The target was a toxin from Flavobacteriaceae.

Target sequence: MISGYTLSQEADDEIEDIFEYGEHKFGTSKAIEYLIGMNNHFEAIAKNPDIGKERKEIKDGLFSFPYVSHIIFYRKMDGYVRIIRVLYGGRDLIKFLF

Starting nanobody, numbered sequentially: EVQLVESGGGVVQPGGSLRLSCAASGFSISDYNMYWYRQAAGIERELIASIDPSGKTFYVDSVKGRFTISRDNSENTMYLQMNSLRAEDTGLYYCARRAAIRVRNPAPPDYWGQGTLVTVSS

Predicted starting complex, target first:
């Protein structure tokens, strides 16, 4: 599989937490489905990085795109995107980003 | 051959403590995501704690603050220290292994132990 994105260590850790929470709460099959959909969103962002909302109020060059109950934060790079964070959308995002 | 063997289960009073062990062979536990699951009678197996290769841990809310997952890489053994045990902690406890969680290829655990029984009763 060819992918035009990379993951920060923080995003990697958050994806792990999301999967384990989902496995505990909803079962393995639902947790797997959720991550498959998340990868599809990362790939879509990589193909067209301009689909996200620019978040200059948080940090210059930061973009966001929603995925179900989470928000994907990313930066545009030279020829690819870097996924910075994947955070639960019901949280105070300023508290977790700062 | 990959094997996981749990031990340390037993009967304990409420408020008591137990330490479970998961002895691994055929691989290094420091290279994998390692898990504790438990299964109460009539309920599906549930994830309760994990430790990844970096040492990052995860606990479900019902055990957080009472249970501690750890590993000894020189003994190739993972542990679950269970304190302040309650009747609802009664069940069969399994260890399991998973390759690193990958958003591209998420998968269930690939190897399981046979389980060790924990009974919390007066």

All structures here were computed, so every effect on binding is a prediction rather than a measurement.

## Trial 1: D52L+F58R

For this binder, D52L+F58R in CDR2 was predicted to help binding. D52 had held its carboxylate close to the target's E16, whereas leucine removed that repulsion and lay against target E20. F58 had touched only E20; arginine also reached target Y21 and H24, making a backbone hydrogen bond with the latter. Either substitution could have supplied the gain. The pair was kept, and this variant became the template, the best design so far on which the next trial was built.

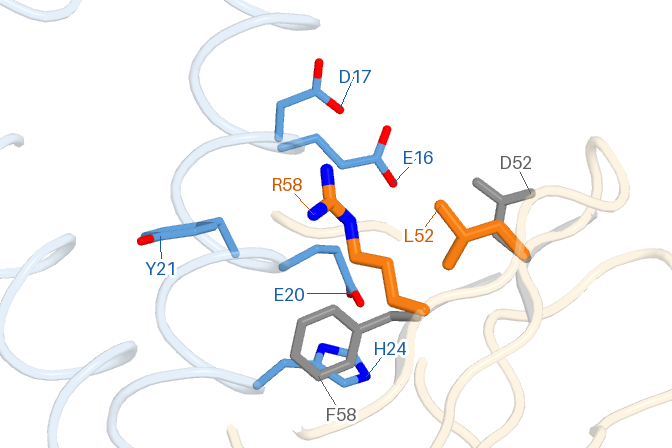
D52L+F58R near target E16, D17, E20, Y21 and H24, with the old binder laid onto the new pose, old side chains gray, new ones orange and target residues blue. The close-ups each come from a single predicted structure, whose polar contacts are dashed; the text counts only contacts that most of the models share.

## Trial 2: Y35R+R98S

The Y35R+R98S variant, set against the template, was a far weaker binder in the prediction. In CDR1, Y35 had packed against and hydrogen-bonded to target E20, while R98 in CDR3 had rested on target F19 and paired with E23. The variant could not be placed reliably, and the damage could not be divided between the two substitutions.

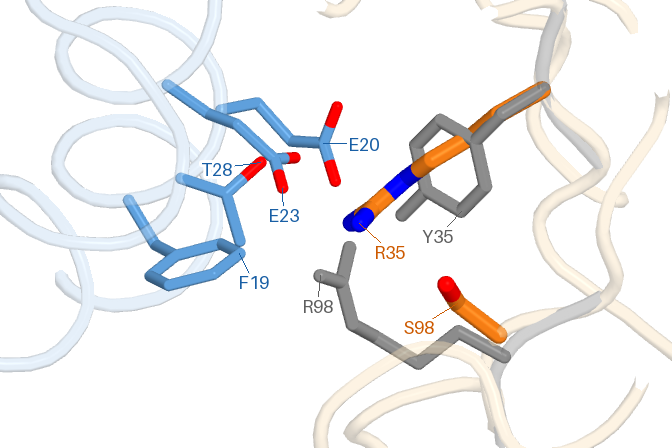
Y35R+R98S laid onto the template's pose, beside target F19, E20, E23 and T28.

## Trial 3: P106I

Computed against the template, P106I came out strongly negative for binding. This CDR3 proline had sat on a hydrophobic patch formed by target I32, L35 and I36. Isoleucine is chemically reasonable for such a surface, but no dependable complex emerged, leaving no new contacts to explain the result.

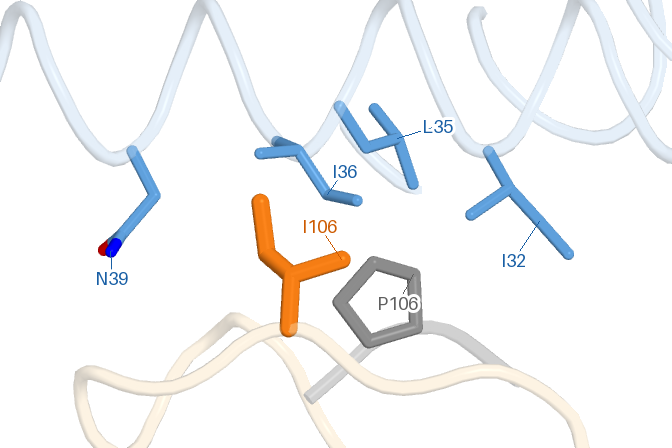
P106I beside target I32, L35, I36 and N39.

## Trial 4: L52R

L52R was expected to weaken the complex. Arginine replaced leucine's packing on target E20 with salt bridges to E16, D17 and E20, an apparently good match to this acidic helix. However, the binder's Y35 and Y37 lost their hydrogen bonds to target E20 and T28, and its L47 came off target E23. The added charge pairs probably did not repay the disturbance nearby.

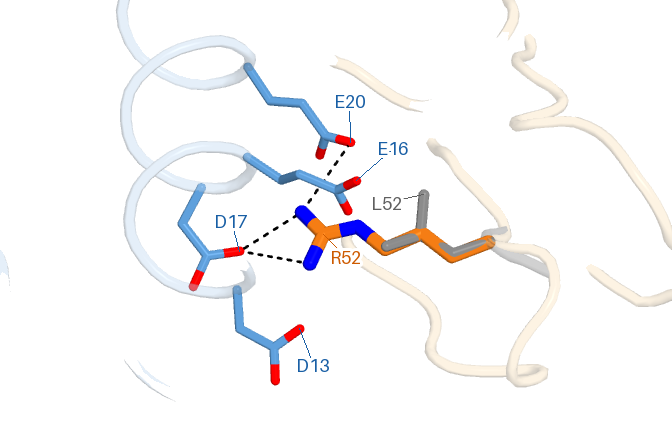
L52R with target D13, E16, D17 and E20, the old binder laid onto the new pose.

## Trial 5: R58K

R58K hindered this binder's predicted binding. Lysine kept the charge and formed salt bridges with target D17 and E20, but gave up arginine's contacts with Y21 and H24. The binder's Y35, Y37 and L47 lost the same contacts as in trial 4, although L47 gained a backbone hydrogen bond with target H24. Reaching Y21 and H24 seemed to matter more here than pairing charges.

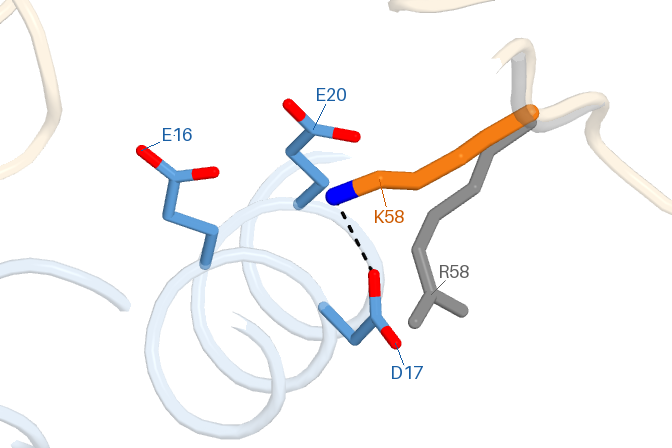
R58K with target E16, D17 and E20, the old binder superposed on the new pose.

## Trial 6: R98G

The R98G variant was modelled as a much weaker binder than the template. Glycine could supply neither the packing on target F19 nor the salt bridge to E23, and no convincing binding mode was found. Extra flexibility in CDR3 may also have contributed. Losing R98 alone was thus costly enough to offer a plausible explanation for trial 2.

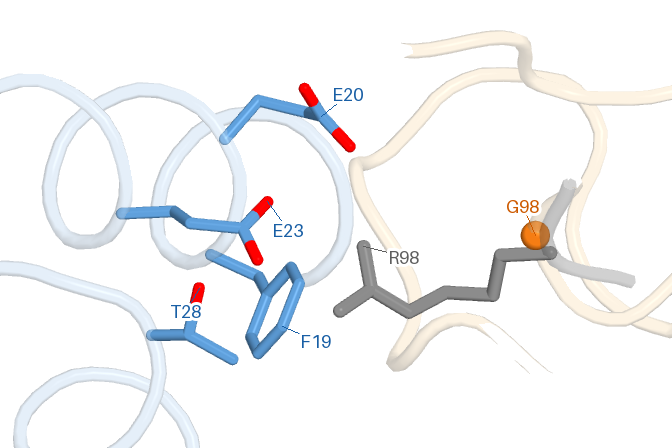
R98G laid onto the template's pose, near target F19, E20, E23 and T28.

## Trial 7: K56N+R58S

The computed outcome of K56N+R58S was strongly negative relative to the template. In CDR2, K56 had formed a salt bridge with target D17, while asparagine made no lasting contact. Serine at 58 still touched target H24 but lost E20, Y21 and the backbone hydrogen bond, and the binder's I101 slipped off target E16. Both side chains were probably too short, though their effects were not separated.

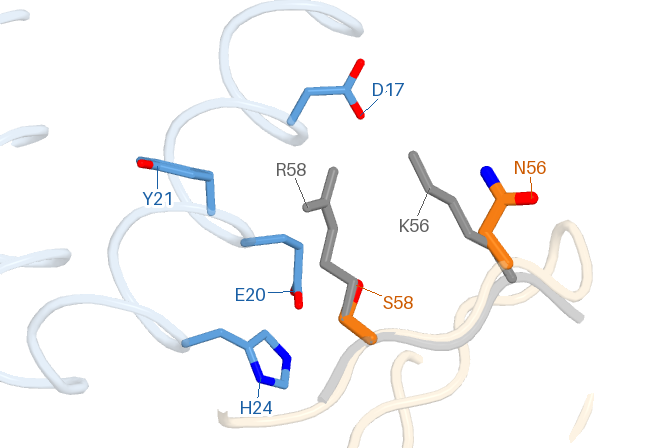
K56N+R58S facing target D17, E20, Y21 and H24.

## Trial 8: P106I+A107V

P106I+A107V in CDR3 was expected to weaken the complex greatly. Isoleucine kept target I32 and L35 and exchanged I36 for F19. A107 had only grazed target I32, and valine found no steady partner. Elsewhere, the binder's Y37 lost hydrogen bonds to target E23 and T28, and its V103 left target M38. The altered loop may have fitted this template poorly as a whole.

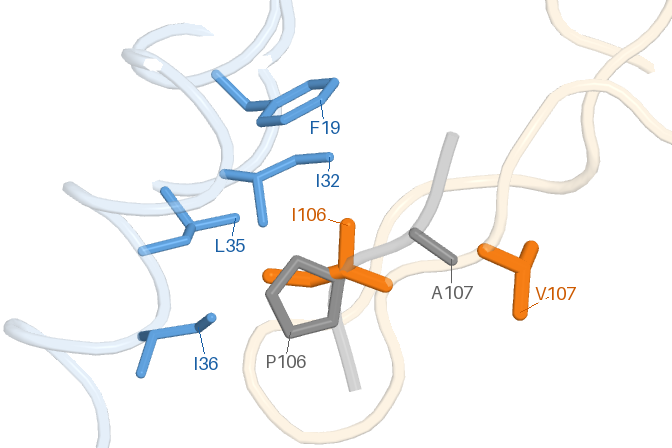
P106I+A107V beside target F19, I32, L35 and I36.

## Trial 9: R58Y

For this binder, R58Y was predicted to help binding. Tyrosine preserved the packing on target E20, Y21 and H24 and the backbone hydrogen bond with H24, and added a hydrogen bond to D17. The binder's I101 also gained a backbone hydrogen bond with target E16. A rigid ring with a polar tip apparently suited the site, even though binder Y37 lost its bonds to target E23 and T28, and binder P106 lost target I32. This variant became the template.

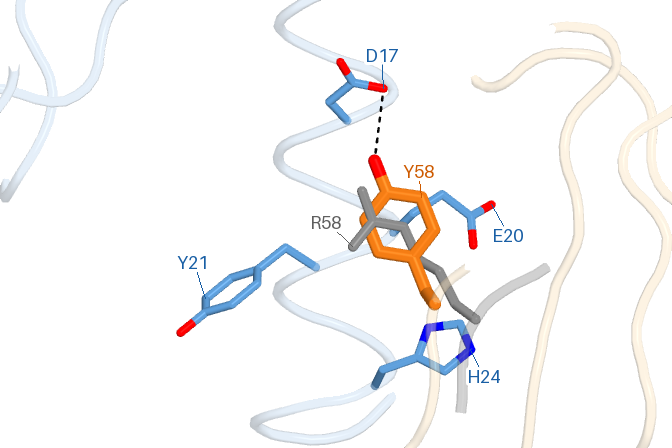
R58Y against target D17, E20, Y21 and H24.

## Trial 10: Y59Q

The Y59Q variant, set against the new template, was a roughly equivalent binder in the model. Both tyrosine and glutamine at this CDR2 position merely brushed target H24, so there was presumably little to gain or lose. The template kept Y59.

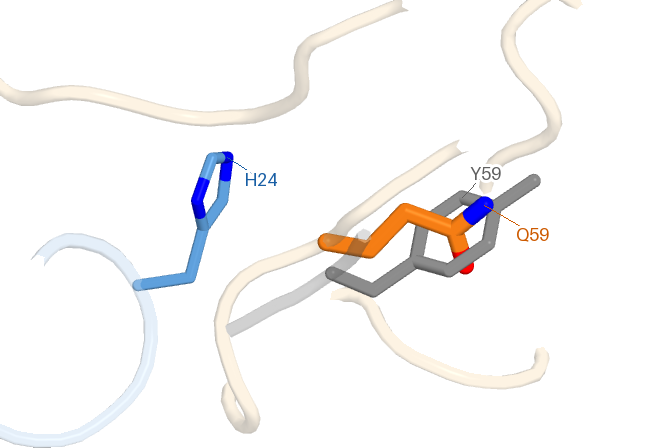
Y59Q near target H24.

## Trial 11: S50G

Computed against the template, S50G was strongly negative for binding. This small CDR2 residue had hydrogen-bonded to target E20 and H24, with a backbone hydrogen bond to H24 as well. With glycine, the binder had no trustworthy placement. The hydroxyl was probably an important anchor, although glycine may also have loosened the local backbone.

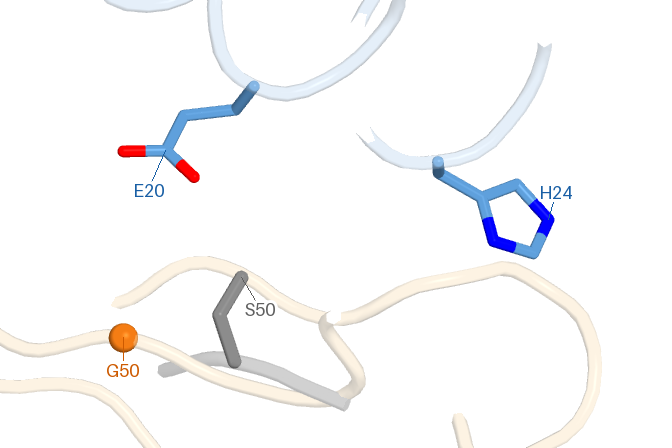
S50G beside target E20 and H24.

## Trial 12: P106I

P106I, now on the template carrying Y58, was expected to strengthen the complex. Proline here touched only target L35, whereas isoleucine covered F19, I32 and L35. The binder's R102 gained packing and a salt bridge with target D12, while its V103 lost target M38. The substitution was carried into the template.

The same change had fared far worse in trial 3, and the two backgrounds differed only at position 58. Perhaps Y58 had shifted how the binder sat, leaving space under CDR3 that isoleucine could fill.

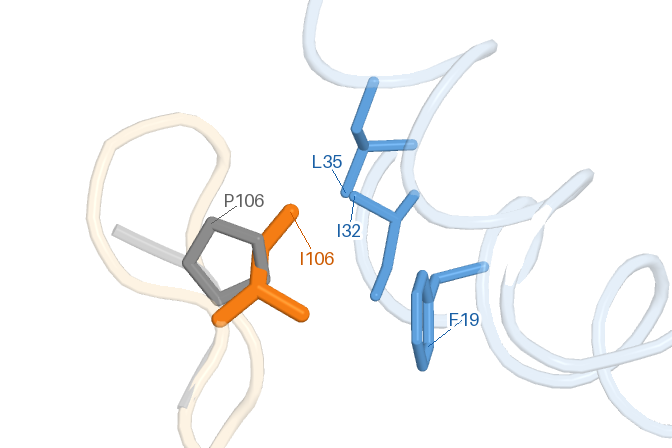
P106I against target F19, I32 and L35.

## Trial 13: I106L

I106L hindered binding in the prediction. Leucine touched the same target residues as isoleucine, F19, I32 and L35, so the contacts did not explain the difference. Isoleucine's branching next to the backbone may have given a closer fit or a steadier loop.

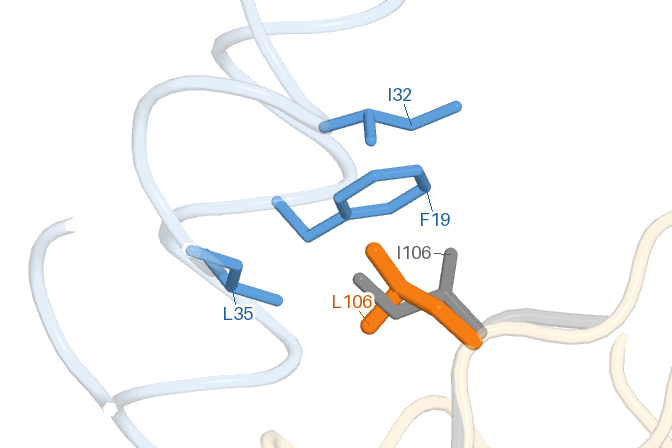
I106L against target F19, I32 and L35.

## Trial 14: Y35R

The Y35R variant was predicted to be a weaker binder than the template. Tyrosine's packing and hydrogen bond with target E20 gave way to salt bridges with E20 and E23. The binder's R98 also paired with E20, while its I101 lost packing on target E16. As at position 52, extra salt bridges brought no net benefit, possibly because burying charged groups costs them their hydration.

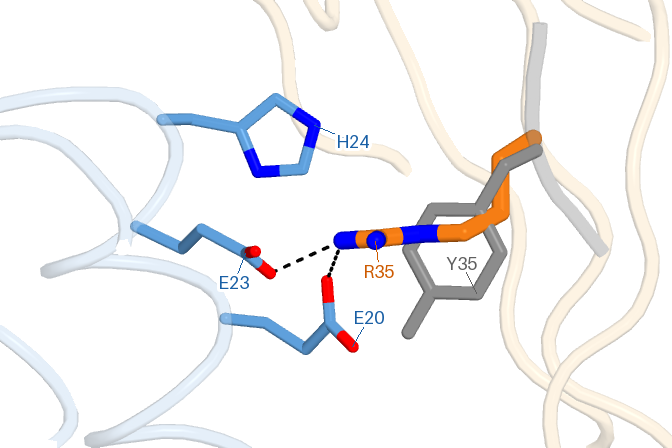
Y35R facing target E20, E23 and H24.

## Trial 15: R98T

For R98T, the computed outcome against the template was strongly negative. Threonine is short and neutral, unlikely to span target F19 and E23 as arginine had, and the variant yielded no reliable complex. This agreed with the glycine result and pointed to loss of the arginine side chain, more than glycine's flexibility, as the likely cause.

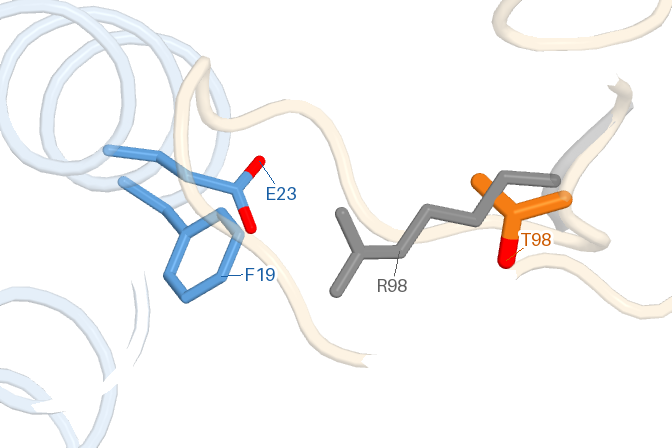
R98T laid onto the template's pose, beside target F19 and E23.

## Trial 16: Y58T+R98Y

Y58T+R98Y was expected to weaken the complex severely. It removed both the ring that had engaged target D17, E20, Y21 and H24 and the arginine that had bridged target F19 and E23. A tyrosine at 98 might pack against F19, but cannot form the salt bridge. The binder's placement was uncertain, and neither substitution could be blamed alone.

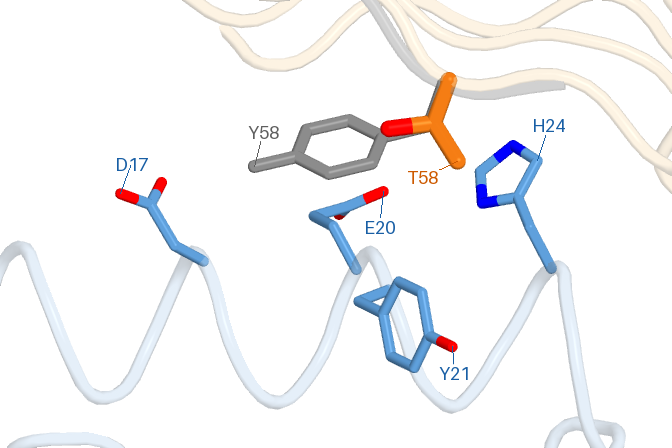
Y58T laid onto the template's pose, near target D17, E20, Y21 and H24.

## Trial 17: V103H

For this binder, V103H greatly hindered predicted binding. The CDR3 valine had nestled between target helices, among I15, L35, N39 and F42. Histidine retained only F42 and instead lay against target Y5 and L7, hydrogen-bonding to Y5. The binder's R102 also lost its packing on target D12. The pocket appeared to prefer a compact hydrophobic group to a larger, polar ring.

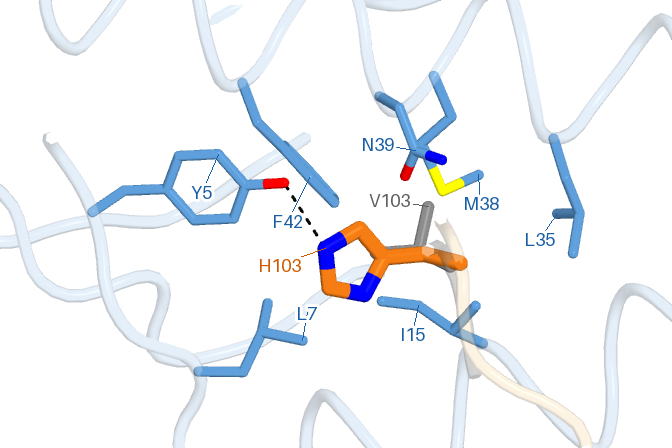
V103H among target Y5, L7, I15, L35, M38, N39 and F42.

## Trial 18: I101K

The I101K variant was modelled as a far weaker binder than the template. In CDR3, isoleucine had packed against target E16 and F19 and made a backbone hydrogen bond with E16. Lysine scarcely reached E16 despite its complementary charge, and the binder's S50 and Y58 both lost backbone hydrogen bonds with target H24. Nonpolar packing here may have helped seat the wider interface.

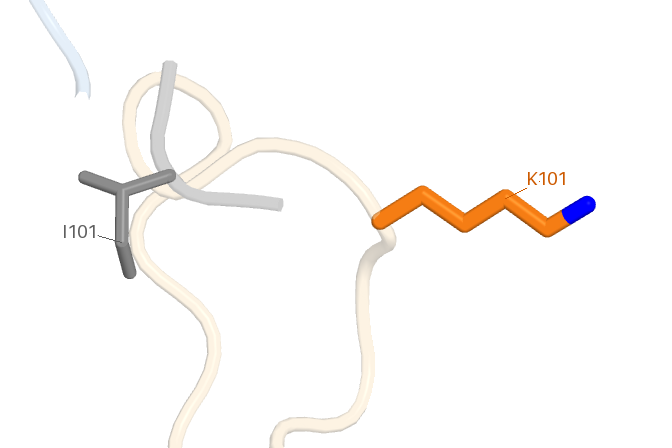
I101K with the old binder laid onto the new pose and no target residue close enough to be drawn.

## The final design

The best design overall came from trial 12 and carried D52L+F58Y+P106I relative to the start. It was predicted to bind far better than the starting nanobody, with a confidently modelled interface.

Final sequence: EVQLVESGGGVVQPGGSLRLSCAASGFSISDYNMYWYRQAAGIERELIASILPSGKTYYVDSVKGRFTISRDNSENTMYLQMNSLRAEDTGLYYCARRAAIRVRNIAPPDYWGQGTLVTVSS

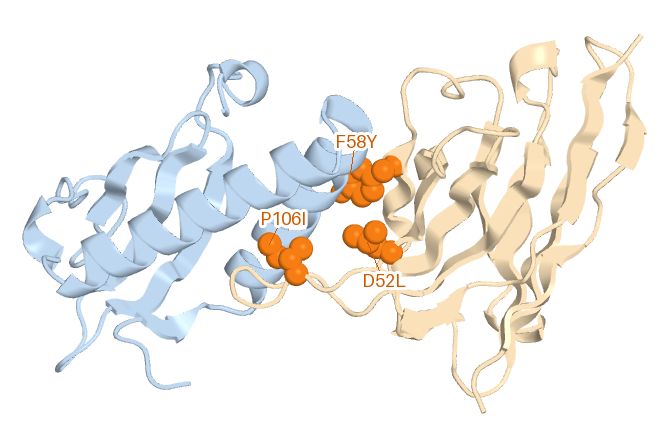
The whole final complex, with the target pale blue, the binder pale orange and the side chains of D52L+F58Y+P106I as orange spheres.

## What the predictions favored

Along the target's acidic helix, from E16 to H24, the predictions favored packing combined with well-placed hydrogen bonds. On the binder, that meant tyrosine at 35, serine at 50, uncharged leucine at 52 and a tyrosine at 58 spanning target D17 to H24. Positive charge was favored at particular sites, most clearly binder R98 against target F19 and E23, and possibly K56 against target D17, though K56 was never changed alone.

On the target's hydrophobic surface around I15, F19, I32, L35 and F42, the models favored branched aliphatic side chains in CDR3: I101, V103 and I106. The preference at 106 was narrow and conditional, since leucine fell short and isoleucine helped only once Y58 was present.

The predictions argued against shortening the binder's S50 or R98, against putting polar or charged groups at 101 or 103, and against adding positive charge simply because the target is acidic. Arginine at 35 or 52 and lysine at 58 each made new salt bridges, yet each displaced other contacts and lowered predicted binding.